User: Which surface does this antibody Fv cover on its target, a helix-turn-helix domain-containing protein from Actinomycetes?

Target: MSGFEKVQVGASGSTVSVEEAAHMLGIGRTLAYRLAAAGELPVPVVRIGRKLRIPAAPLRALLGLEPGEA

Starting Fv: VH: QVQLQQSGSELVRPGASVKLSCKASGYTSTGGPTHWVKQRPGQGLEWIGTIFPGSGTAYYDEKFKNKATLTVDTSSSTAFMQLSSLTSEDSAVYFCTRQVYNADDRHNETYWGQGTLVTVSA VL: QAVVTQESALTTSPGETVTLTCRSSTGEVTGGNGANWVQEKPDHFFTGLIGDASYRMPGVPARFSGSLIGHKAALTITGAQTEDESVYFCALDDDDTKVFGGGTKLTVL

The two are predicted to dock like this:
């Protein structure tokens, strides 16, 4: 809890799984989880419950996608 | 019509370094990764590493992390690979390949450069 | 480290259907391996054909298709043409690396 800022999850698709982020980033699942745990992904990682999630907006911005894309 | 234009061939001596470039053109708006791949004569393809533009974060295969250094200049849409302490084992064709995420199809499109021949000759 | 295995060579004829396969030493090839197929034509001309096991790149002829068959990734050319004579590589995401197969030399006679 401390060290993480709570992220208000908005409408459906405001975060994605590490697996979906890996697919969008073009890297393998195992590498993506290792980088997420180490804080070395090129996008923010947040903890929501027991799961690691990737905020969709920074991921879309990194990839040059329009905001709010599903 | 994404195109990757790589720098010209290199003839270099053992112990030298070389910096290869890979310039993206076409109307891509993605920050997708650039992968670098080695092909030696009569051999298959080896993944060297991957770099993300913007952040400049790079990931390497273990065999190459003391051989290759990946960088990117986002203003020119150019990725670079420096190879250091060259030996005859480094003589190969080196490719950049770039993934562009297609949000409509929800899949990556993959594009290849034409390759750069590096010859290390004593 | 995984070894990715492909047929070293296959021969077909124009109009025939041919299937190339891609196997991993570490287990079944699944969607998580992100199977990619690329074609190498003479003078190191590489063209991406298939991503994510079955996604045909824009502009790739419809005779090329990708699938997961049993424990392998497969590239099928339905109605092979003489211009399809090439070397075909598959690449799999395995652990934290990308691993290429040895390539299949396809001859079309």
């Amino acid at each position: 809890m401390s060290g993480f800022e709570k992220v208000q999850v908005g409408a459906s698709g405001s975060t994605v799984s590490v697996e979906e982020a890996a697919h969008m980033l073009g890297i393998g699942r195992t590498l993506a989880y290792r980088l997420a745990a180490a804080g070395e992904l090129p996008v923010p990682v947040v903890r929501i419950g027991r799961k690691l999630r990737i905020p969709a907006a920074p991921l879309r911005a990194l990839l040059g996608l329009e905001p709010g894309e599903a | 019509q994404v195109q990757l234009q790589q720098s010209g061939s290199e003839l270099v001596r053992p112990g030298a370094s070389v910096k290869l470039s890979c310039k993206a053109s076409g109307y891509t708006s993605t920050g997708g990764p650039t992968h670098w791949v080695k092909q030696r004569p009569g051999q298959g393809l080896e993944w060297i590493g991957t770099i993300f533009p913007g952040s400049g974060t790079a990931y390497y295969d273990e065999k190459f992390k003391n051989k290759a250094t990946l960088t990117v200049d986002t203003s020119s849409s150019t990725a670079f690979m420096q190879l250091s302490s060259l030996t005859s084992e480094d003589s190969a064709v080196y490719f950049c390949t770039r993934q562009v995420y297609n949000a409509d199809d929800r899949h990556n499109e993959t594009y290849w450069g034409q390759g750069t021949l590096v010859t290390v000759s004593a | 480290q995984a070894v990715v295995t492909q047929e070293s060579a296959l021969t077909t004829s124009p109009g025939e259907t041919v299937t190339l396969t891609c196997r991993s030493s570490t287990g079944e090839v699944t969607g998580g391996n992100g199977a990619n197929w690329v074609q190498e034509k003479p003078d190191h001309f590489f063209t991406g054909l298939i991503g994510d096991a079955s996604y045909r790149m824009p502009g790739v002829p419809a005779r090329f298709s990708g699938s997961l068959i049993g424990h392998k990734a497969a590239l099928t050319i339905t109605g092979a043409q003489t211009e399809d004579e090439s070397v075909y590589f598959c690449a799999l995401d395995d652990d934290d690396t990308k691993v290429f197969g040895g390539g299949t030399k396809l001859t079309v006679l």

Expert: It covers a largely hydrophobic patch including Met24, Leu25, Ile27, Leu31, Leu35, Pro42, Leu63 and Leu65, along with polar His23, Arg34 and Glu40. All structures and binding outcomes here are computed, and none are measured. Numbering is sequential along each chain. Binder residues carry VH or VL, and the others are the target's. Each round modifies the reference, the best design so far.

User: What is the expected outcome of VH P33E/Y101D? VH Pro33 rests on Leu25, and VH Tyr101 on Met24 and Leu65.

Expert: Probably greatly diminished binding. No reliable pose emerges, plausibly because burying carboxylates against hydrophobic side chains is costly.

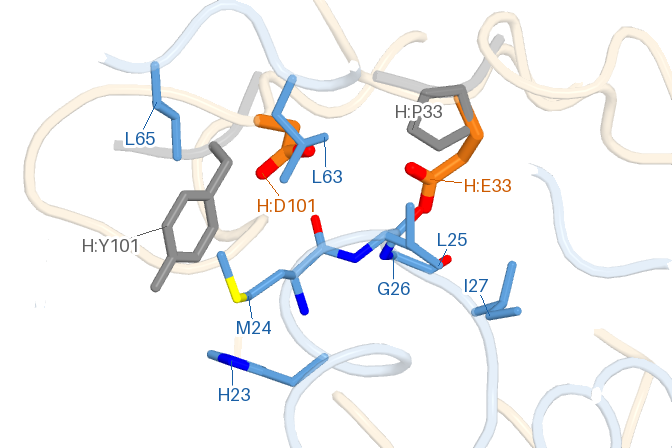
VH P33E/Y101D overlaid on the reference pose, with old side chains gray, new ones orange and target residues, including Met24, Leu25 and Leu65, blue. These views use one predicted model apiece and draw its polar contacts as dashes; the discussion ignores those that don't recur across predictions.

User: Weaker or stronger with VH P33S/F52L? Both old residues touch Leu25, and VH Phe52 also meets Ile27 and Pro42.

Expert: Stronger, as predicted, and this becomes the reference. VH Ser33 hydrogen-bonds to the Leu25 backbone, while VH Leu52 fits against Ile27, Leu35 and Pro42. A few contacts disappear, but VH His35 now bonds to the Gly26 backbone and VH Pro53 reaches Leu25 and Leu62. Replacing proline frees a backbone NH, and the smaller leucine may let the loops settle closer.

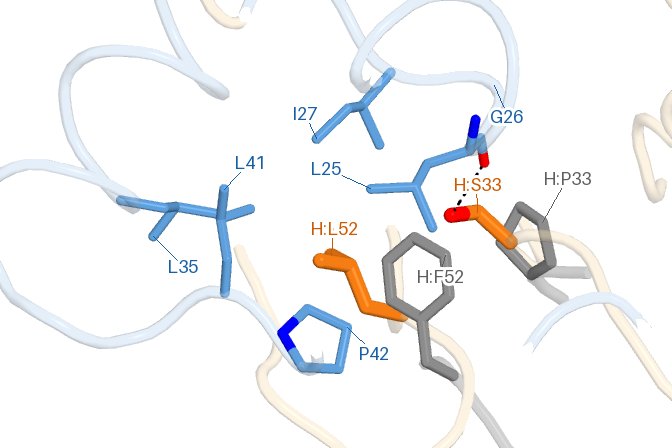
VH P33S/F52L with target Leu25, Ile27, Leu35 and Pro42.

User: Is VH H107N/VL A53T tolerated without loss of affinity? VH His107 grazes His23, and VL Ala53 has no lasting contact.

Expert: Yes, predicted affinity is about unchanged, so the reference stays. VL Thr53 remains unengaged. VH Asn107 and the VH Arg106 backbone hydrogen-bond to His23 while VL Asp52 stops doing so, probably an even trade.

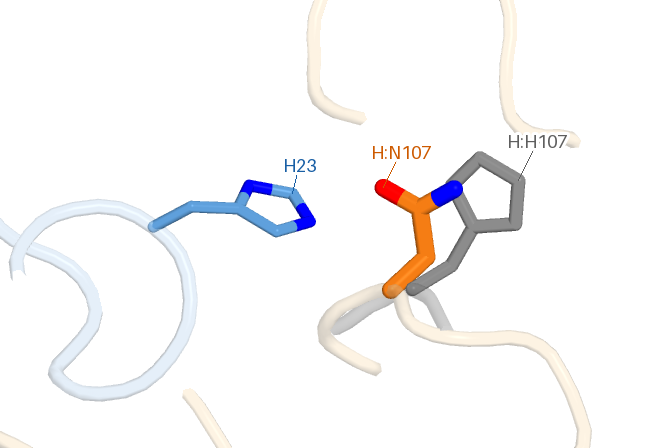
VH H107N beside target His23.

User: Characterise the outcome of VL D52Y/D96Y. VL Asp52 hydrogen-bonds to His23, and VL Asp96 touches Leu31 and forms a salt bridge with Arg34.

Expert: Essentially unchanged binding in the model. VL Tyr52 lies against His23, and VL Tyr96 against Thr30, Leu31 and Arg34. This packing, with new bonds from VH to His23, may offset the lost polar interactions.

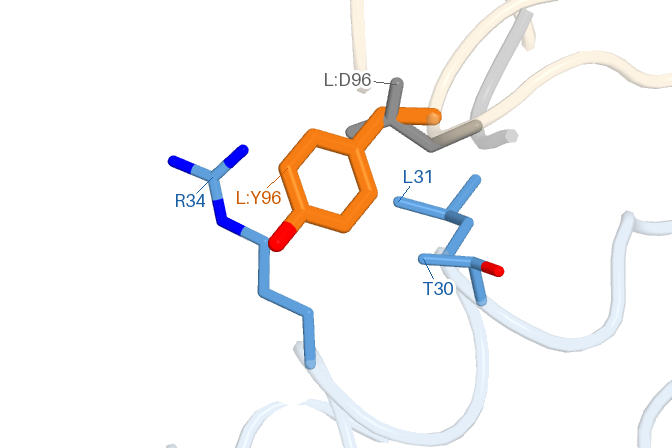
VL D96Y with target Thr30, Leu31 and Arg34.

User: How does VH S33L/VL D52L affect binding strength? VH Ser33 bonds to the Leu25 backbone, and VL Asp52 to His23.

Expert: Predicted strength falls sharply, and the Fv cannot be placed reliably. Leucine side chains cannot hydrogen-bond, and extra bulk may crowd the target backbone, but neither change is tested alone.

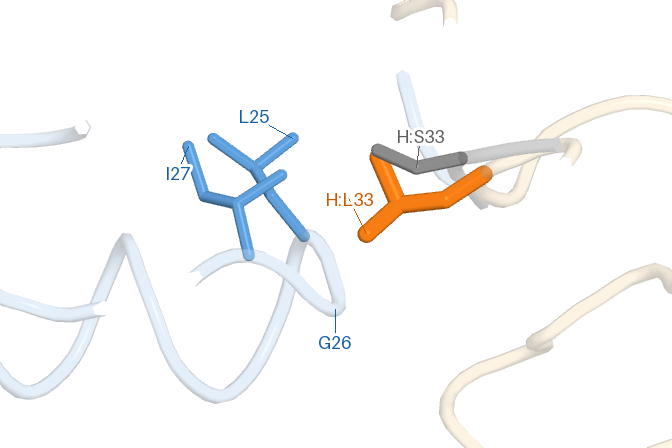
VH S33L overlaid on the reference pose, with target Leu25, Gly26 and Ile27.

User: Is VH D105S/R106K harmful or helpful? VH Asp105 makes no consistent contact, and VH Arg106 only brushes His23 and Ala70.

Expert: Neither, as the prediction is roughly neutral. The replacements are equally peripheral, so these side chains probably contribute little.

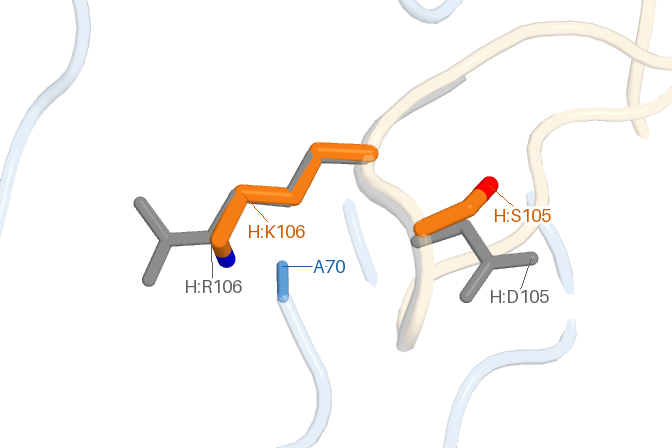
VH D105S/R106K with target Ala70.

User: What is expected of VL D93W? VL Asp93 hardly reaches Gly28.

Expert: Probably improved binding, and the change is carried forward. VL Trp93 spreads over Ile27, Gly28 and Leu31. Glycine's lack of a side chain likely leaves room for the broad ring to cover its hydrophobic neighbours.

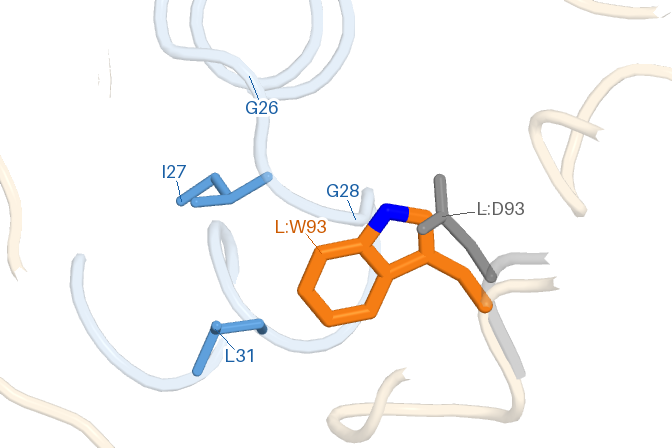
VL D93W with target Ile27, Gly28 and Leu31.

User: Weaker or stronger with VL D95Y? VL Asp95 sits against Thr30.

Expert: Neither, by prediction. Tyrosine also meets only Thr30, so its ring apparently finds nothing more to cover.

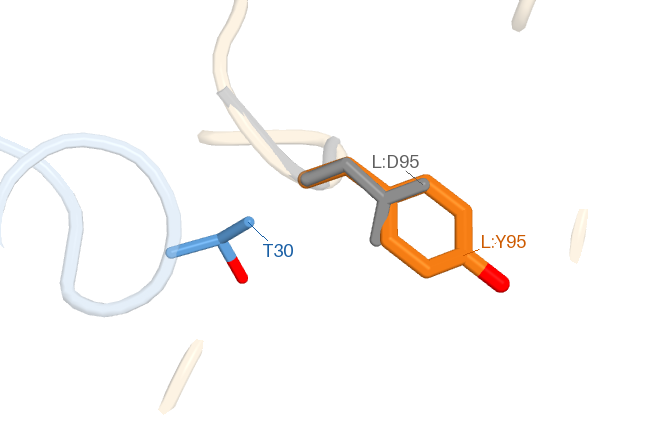
VL D95Y beside target Thr30.

User: Is VH Y101L/N108H tolerated? VH Tyr101 spans Met24 and Leu65, and VH Asn108 bonds to the His23 backbone.

Expert: No, predicted affinity drops. VH His108 keeps the bond and VH Leu101 still touches Met24, but both VH Leu101 and VH Ala103 miss Leu65, and VH Gln99 leaves Gly26. VH Asp105 picks up Leu65 and a salt bridge to Arg60, apparently too little compensation.

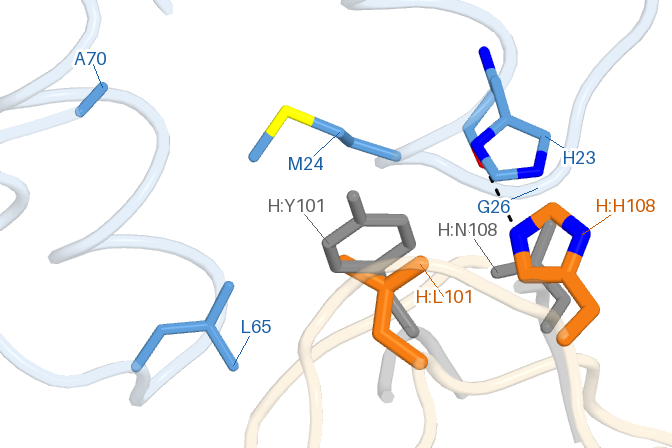
VH Y101L/N108H with target His23, Met24 and Leu65.

User: Characterise VH G54L/VL D96W. VH Gly54 skims Leu62, while VL Asp96 touches Thr30 and Leu31 and pairs with Arg34.

Expert: Severely impaired binding is predicted. Without a dependable pose, contacts cannot explain it. Tyrosine was tolerated at VL position 96, so losing the salt bridge is unlikely to be the whole cause.

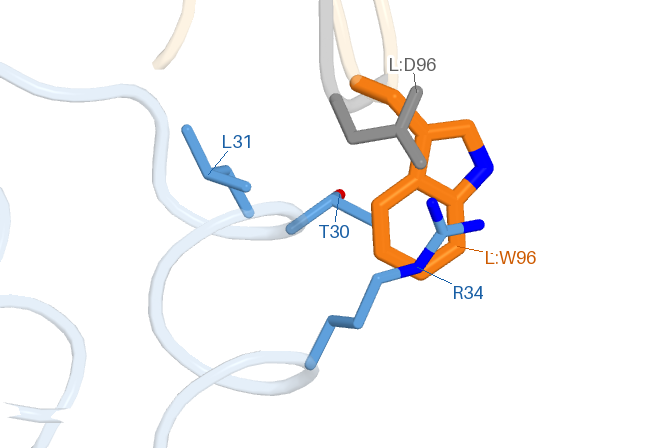
VL D96W with target Thr30, Leu31 and Arg34.

User: What is the impact of VH L52N/VL D95N? VH Leu52 contacts Ile27, Leu35 and Pro42, and VL Asp95 contacts Thr30.

Expert: Computed binding strength decreases. VL Asn95 keeps Thr30, but VH Asn52 retains only Pro42, and VH Pro53 and VH Thr57 lose hydrophobic contacts. A polar amide may suit that patch poorly, though the two changes are not separated.

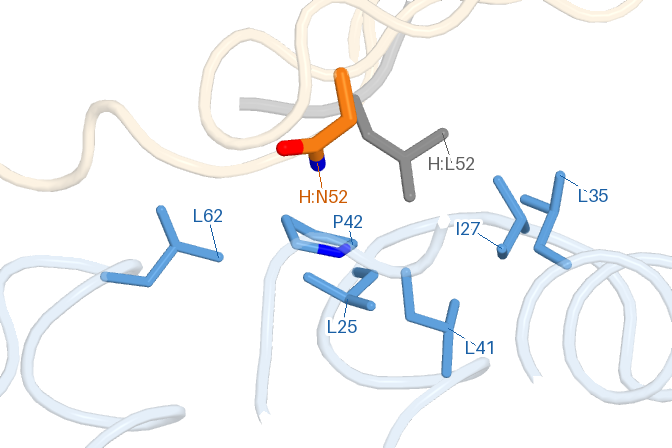
VH L52N with target Ile27, Leu35 and Pro42.

User: Is VH T57E/Y59E harmful or helpful? VH Thr57 touches Leu35 and Glu40, bonding to the latter's backbone, and VH Tyr59 lies on Leu31 and Arg34.

Expert: Very harmful, in the prediction. VH Glu59 keeps Leu31 and forms a salt bridge with Arg34, but VH Glu57 loses Leu35 and the backbone bond while sitting close to Glu40. Repulsion and lost contacts probably outweigh the new bridge.

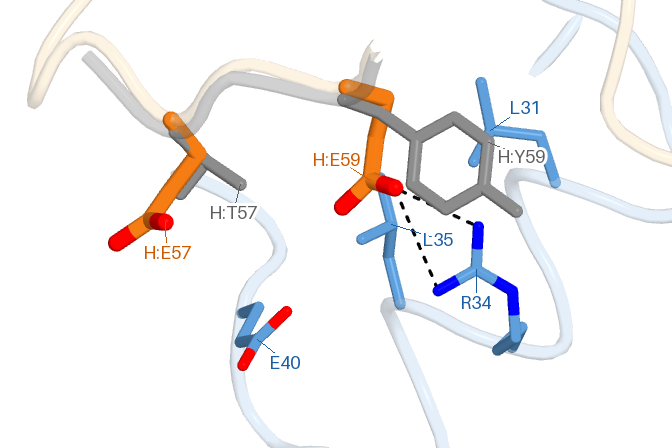
VH T57E/Y59E with target Leu31, Arg34, Leu35 and Glu40.

User: What is the expected outcome of VH G31S/H107N? VH Gly31 lightly touches Leu62 and Leu63, as VH His107 does His23.

Expert: Probably improved binding, and both changes enter the reference. VH Ser31 bonds to the Leu62 backbone and rests on Leu63, while VH Ser29 reaches Gly64. His23 again trades its bond with VL Asp52 for bonds with VH Asn107 and the VH Arg106 backbone. That trade accompanied a neutral result earlier, which hints at a role for the serine without isolating it.

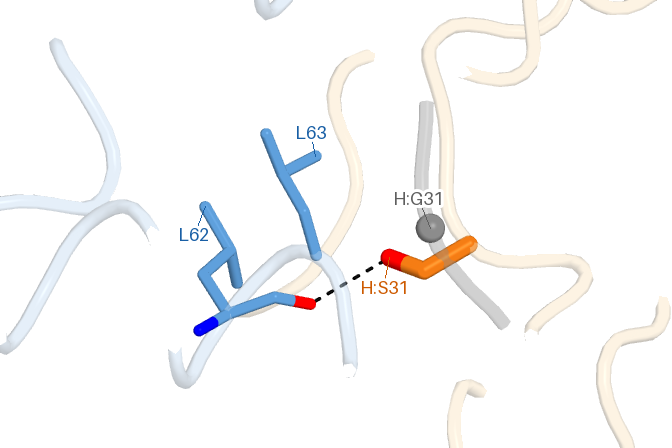
VH G31S with target Leu62 and Leu63.

User: Weaker or stronger with VH P53N? VH Pro53 nestles against Leu25 and Leu62.

Expert: Much weaker, as modelled. Asparagine makes no stable contact, VH Ser31 loses its bond to Leu62, and VH Thr57 leaves Leu35. Proline likely supplies both a compact nonpolar surface and a loop shape that positions its neighbours.

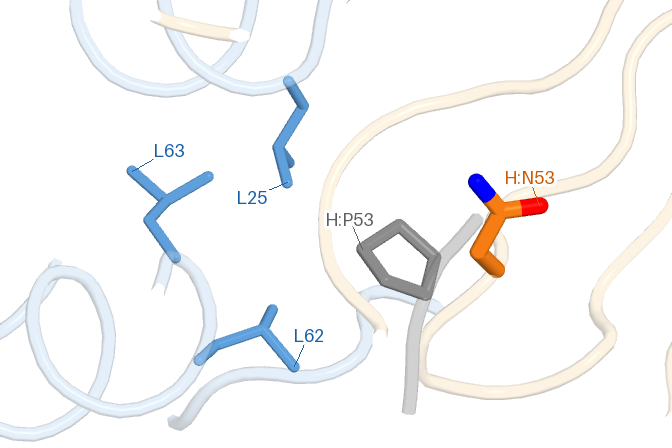
VH P53N with target Leu25, Leu62 and Leu63.

User: Is VH N108L tolerated? VH Asn108 hydrogen-bonds to the His23 backbone.

Expert: No, computed affinity declines. Leucine touches His23 and Gly26 but cannot make that bond. His23 also loses its bond with VH Arg106, though it regains one with VL Asp52. Packing seems a poor substitute for a hydrogen bond donor here.

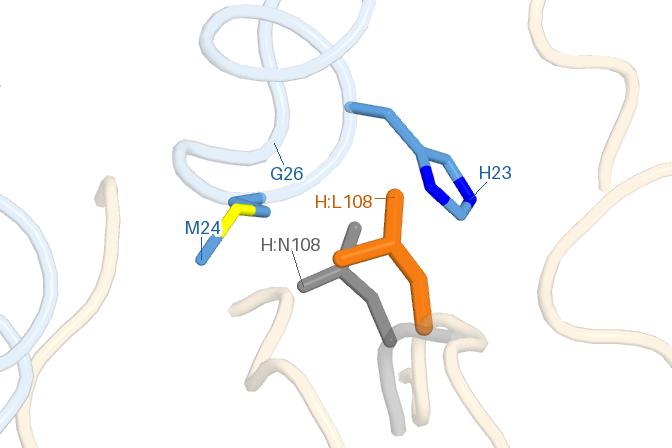
VH N108L with target His23, Met24 and Gly26.

User: Characterise VH N107P/VL D95V. VH Asn107 bonds to His23, and VL Asp95 now only grazes Thr30 and Leu31.

Expert: Predicted binding is greatly impaired. VL Val95 meets Thr30, while VH Pro107 scarcely reaches His23. Despite some new contacts elsewhere, VH Ser29 loses Leu63 and Gly64, and VH Ala103 loses Leu65. Proline may distort CDR-H3, though valine could share the blame.

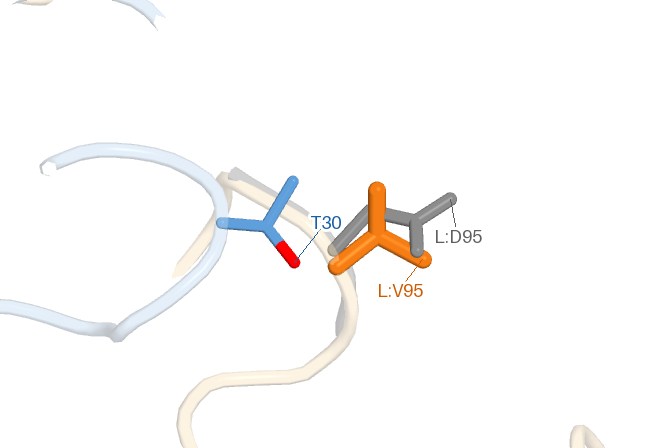
VL D95V beside target Thr30.

User: How does VH H35D/P53Y affect binding strength? VH His35 bonds to the Gly26 backbone, and VH Pro53 contacts Leu25 and Leu62.

Expert: Modelled strength decreases steeply. Neither replacement holds a contact, VH Ser31 leaves Leu63, and VH Ser33 loses its backbone-to-backbone bond with Leu25. Aspartate probably cannot replace histidine as a donor, and tyrosine may not fit proline's space.

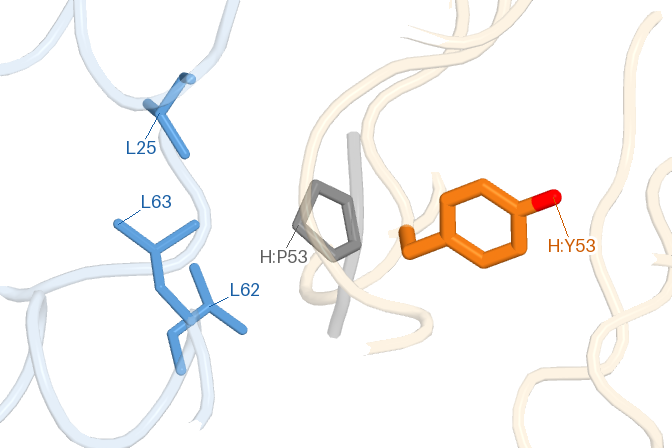
VH P53Y with target Leu25, Leu62 and Leu63.

User: Which design is best overall?

Expert: The one carrying VH G31S/P33S/F52L/H107N and VL D93W. It is predicted to bind far better than the start, with a confidently modelled interface.

Final Fv: VH: QVQLQQSGSELVRPGASVKLSCKASGYTSTSGSTHWVKQRPGQGLEWIGTILPGSGTAYYDEKFKNKATLTVDTSSSTAFMQLSSLTSEDSAVYFCTRQVYNADDRNNETYWGQGTLVTVSA VL: QAVVTQESALTTSPGETVTLTCRSSTGEVTGGNGANWVQEKPDHFFTGLIGDASYRMPGVPARFSGSLIGHKAALTITGAQTEDESVYFCALWDDDTKVFGGGTKLTVL

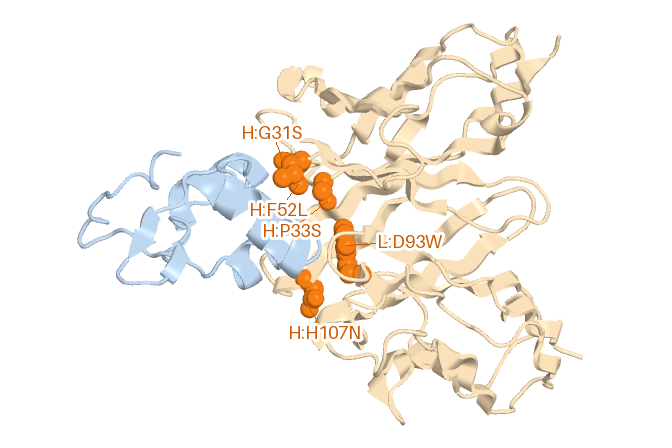
The whole final complex, with the target pale blue, the binder pale orange and side chains that differ from the start as orange spheres.

User: What does this target want from a binder?

Expert: The predictions favor hydrogen bonds to its exposed backbone, surrounded by well-fitted hydrophobic packing. Small donors suit CDR-H1, with VH Ser33 at Leu25 and VH Ser31 at Leu62, while VH His35 reaches Gly26. At His23, VH Asn108 bonds to the backbone and VH Asn107 to the side chain.

For packing, they favor aliphatic VH Leu52 on Ile27 and Pro42, compact VH Pro53 on Leu25 and Leu62, and aromatics on the broader stretches: VL Trp93 over Ile27, Gly28 and Leu31, and VH Tyr101 across Met24 and Leu65. Changes at the edge, such as VH D105S/R106K or VL D95Y, offer little.

Although many changes come in pairs, the predictions argue against acids facing the hydrophobic patch or Glu40, bulk at VH position 33, proline at VH position 107, replacing VH Pro53, and removing donors to the target backbone.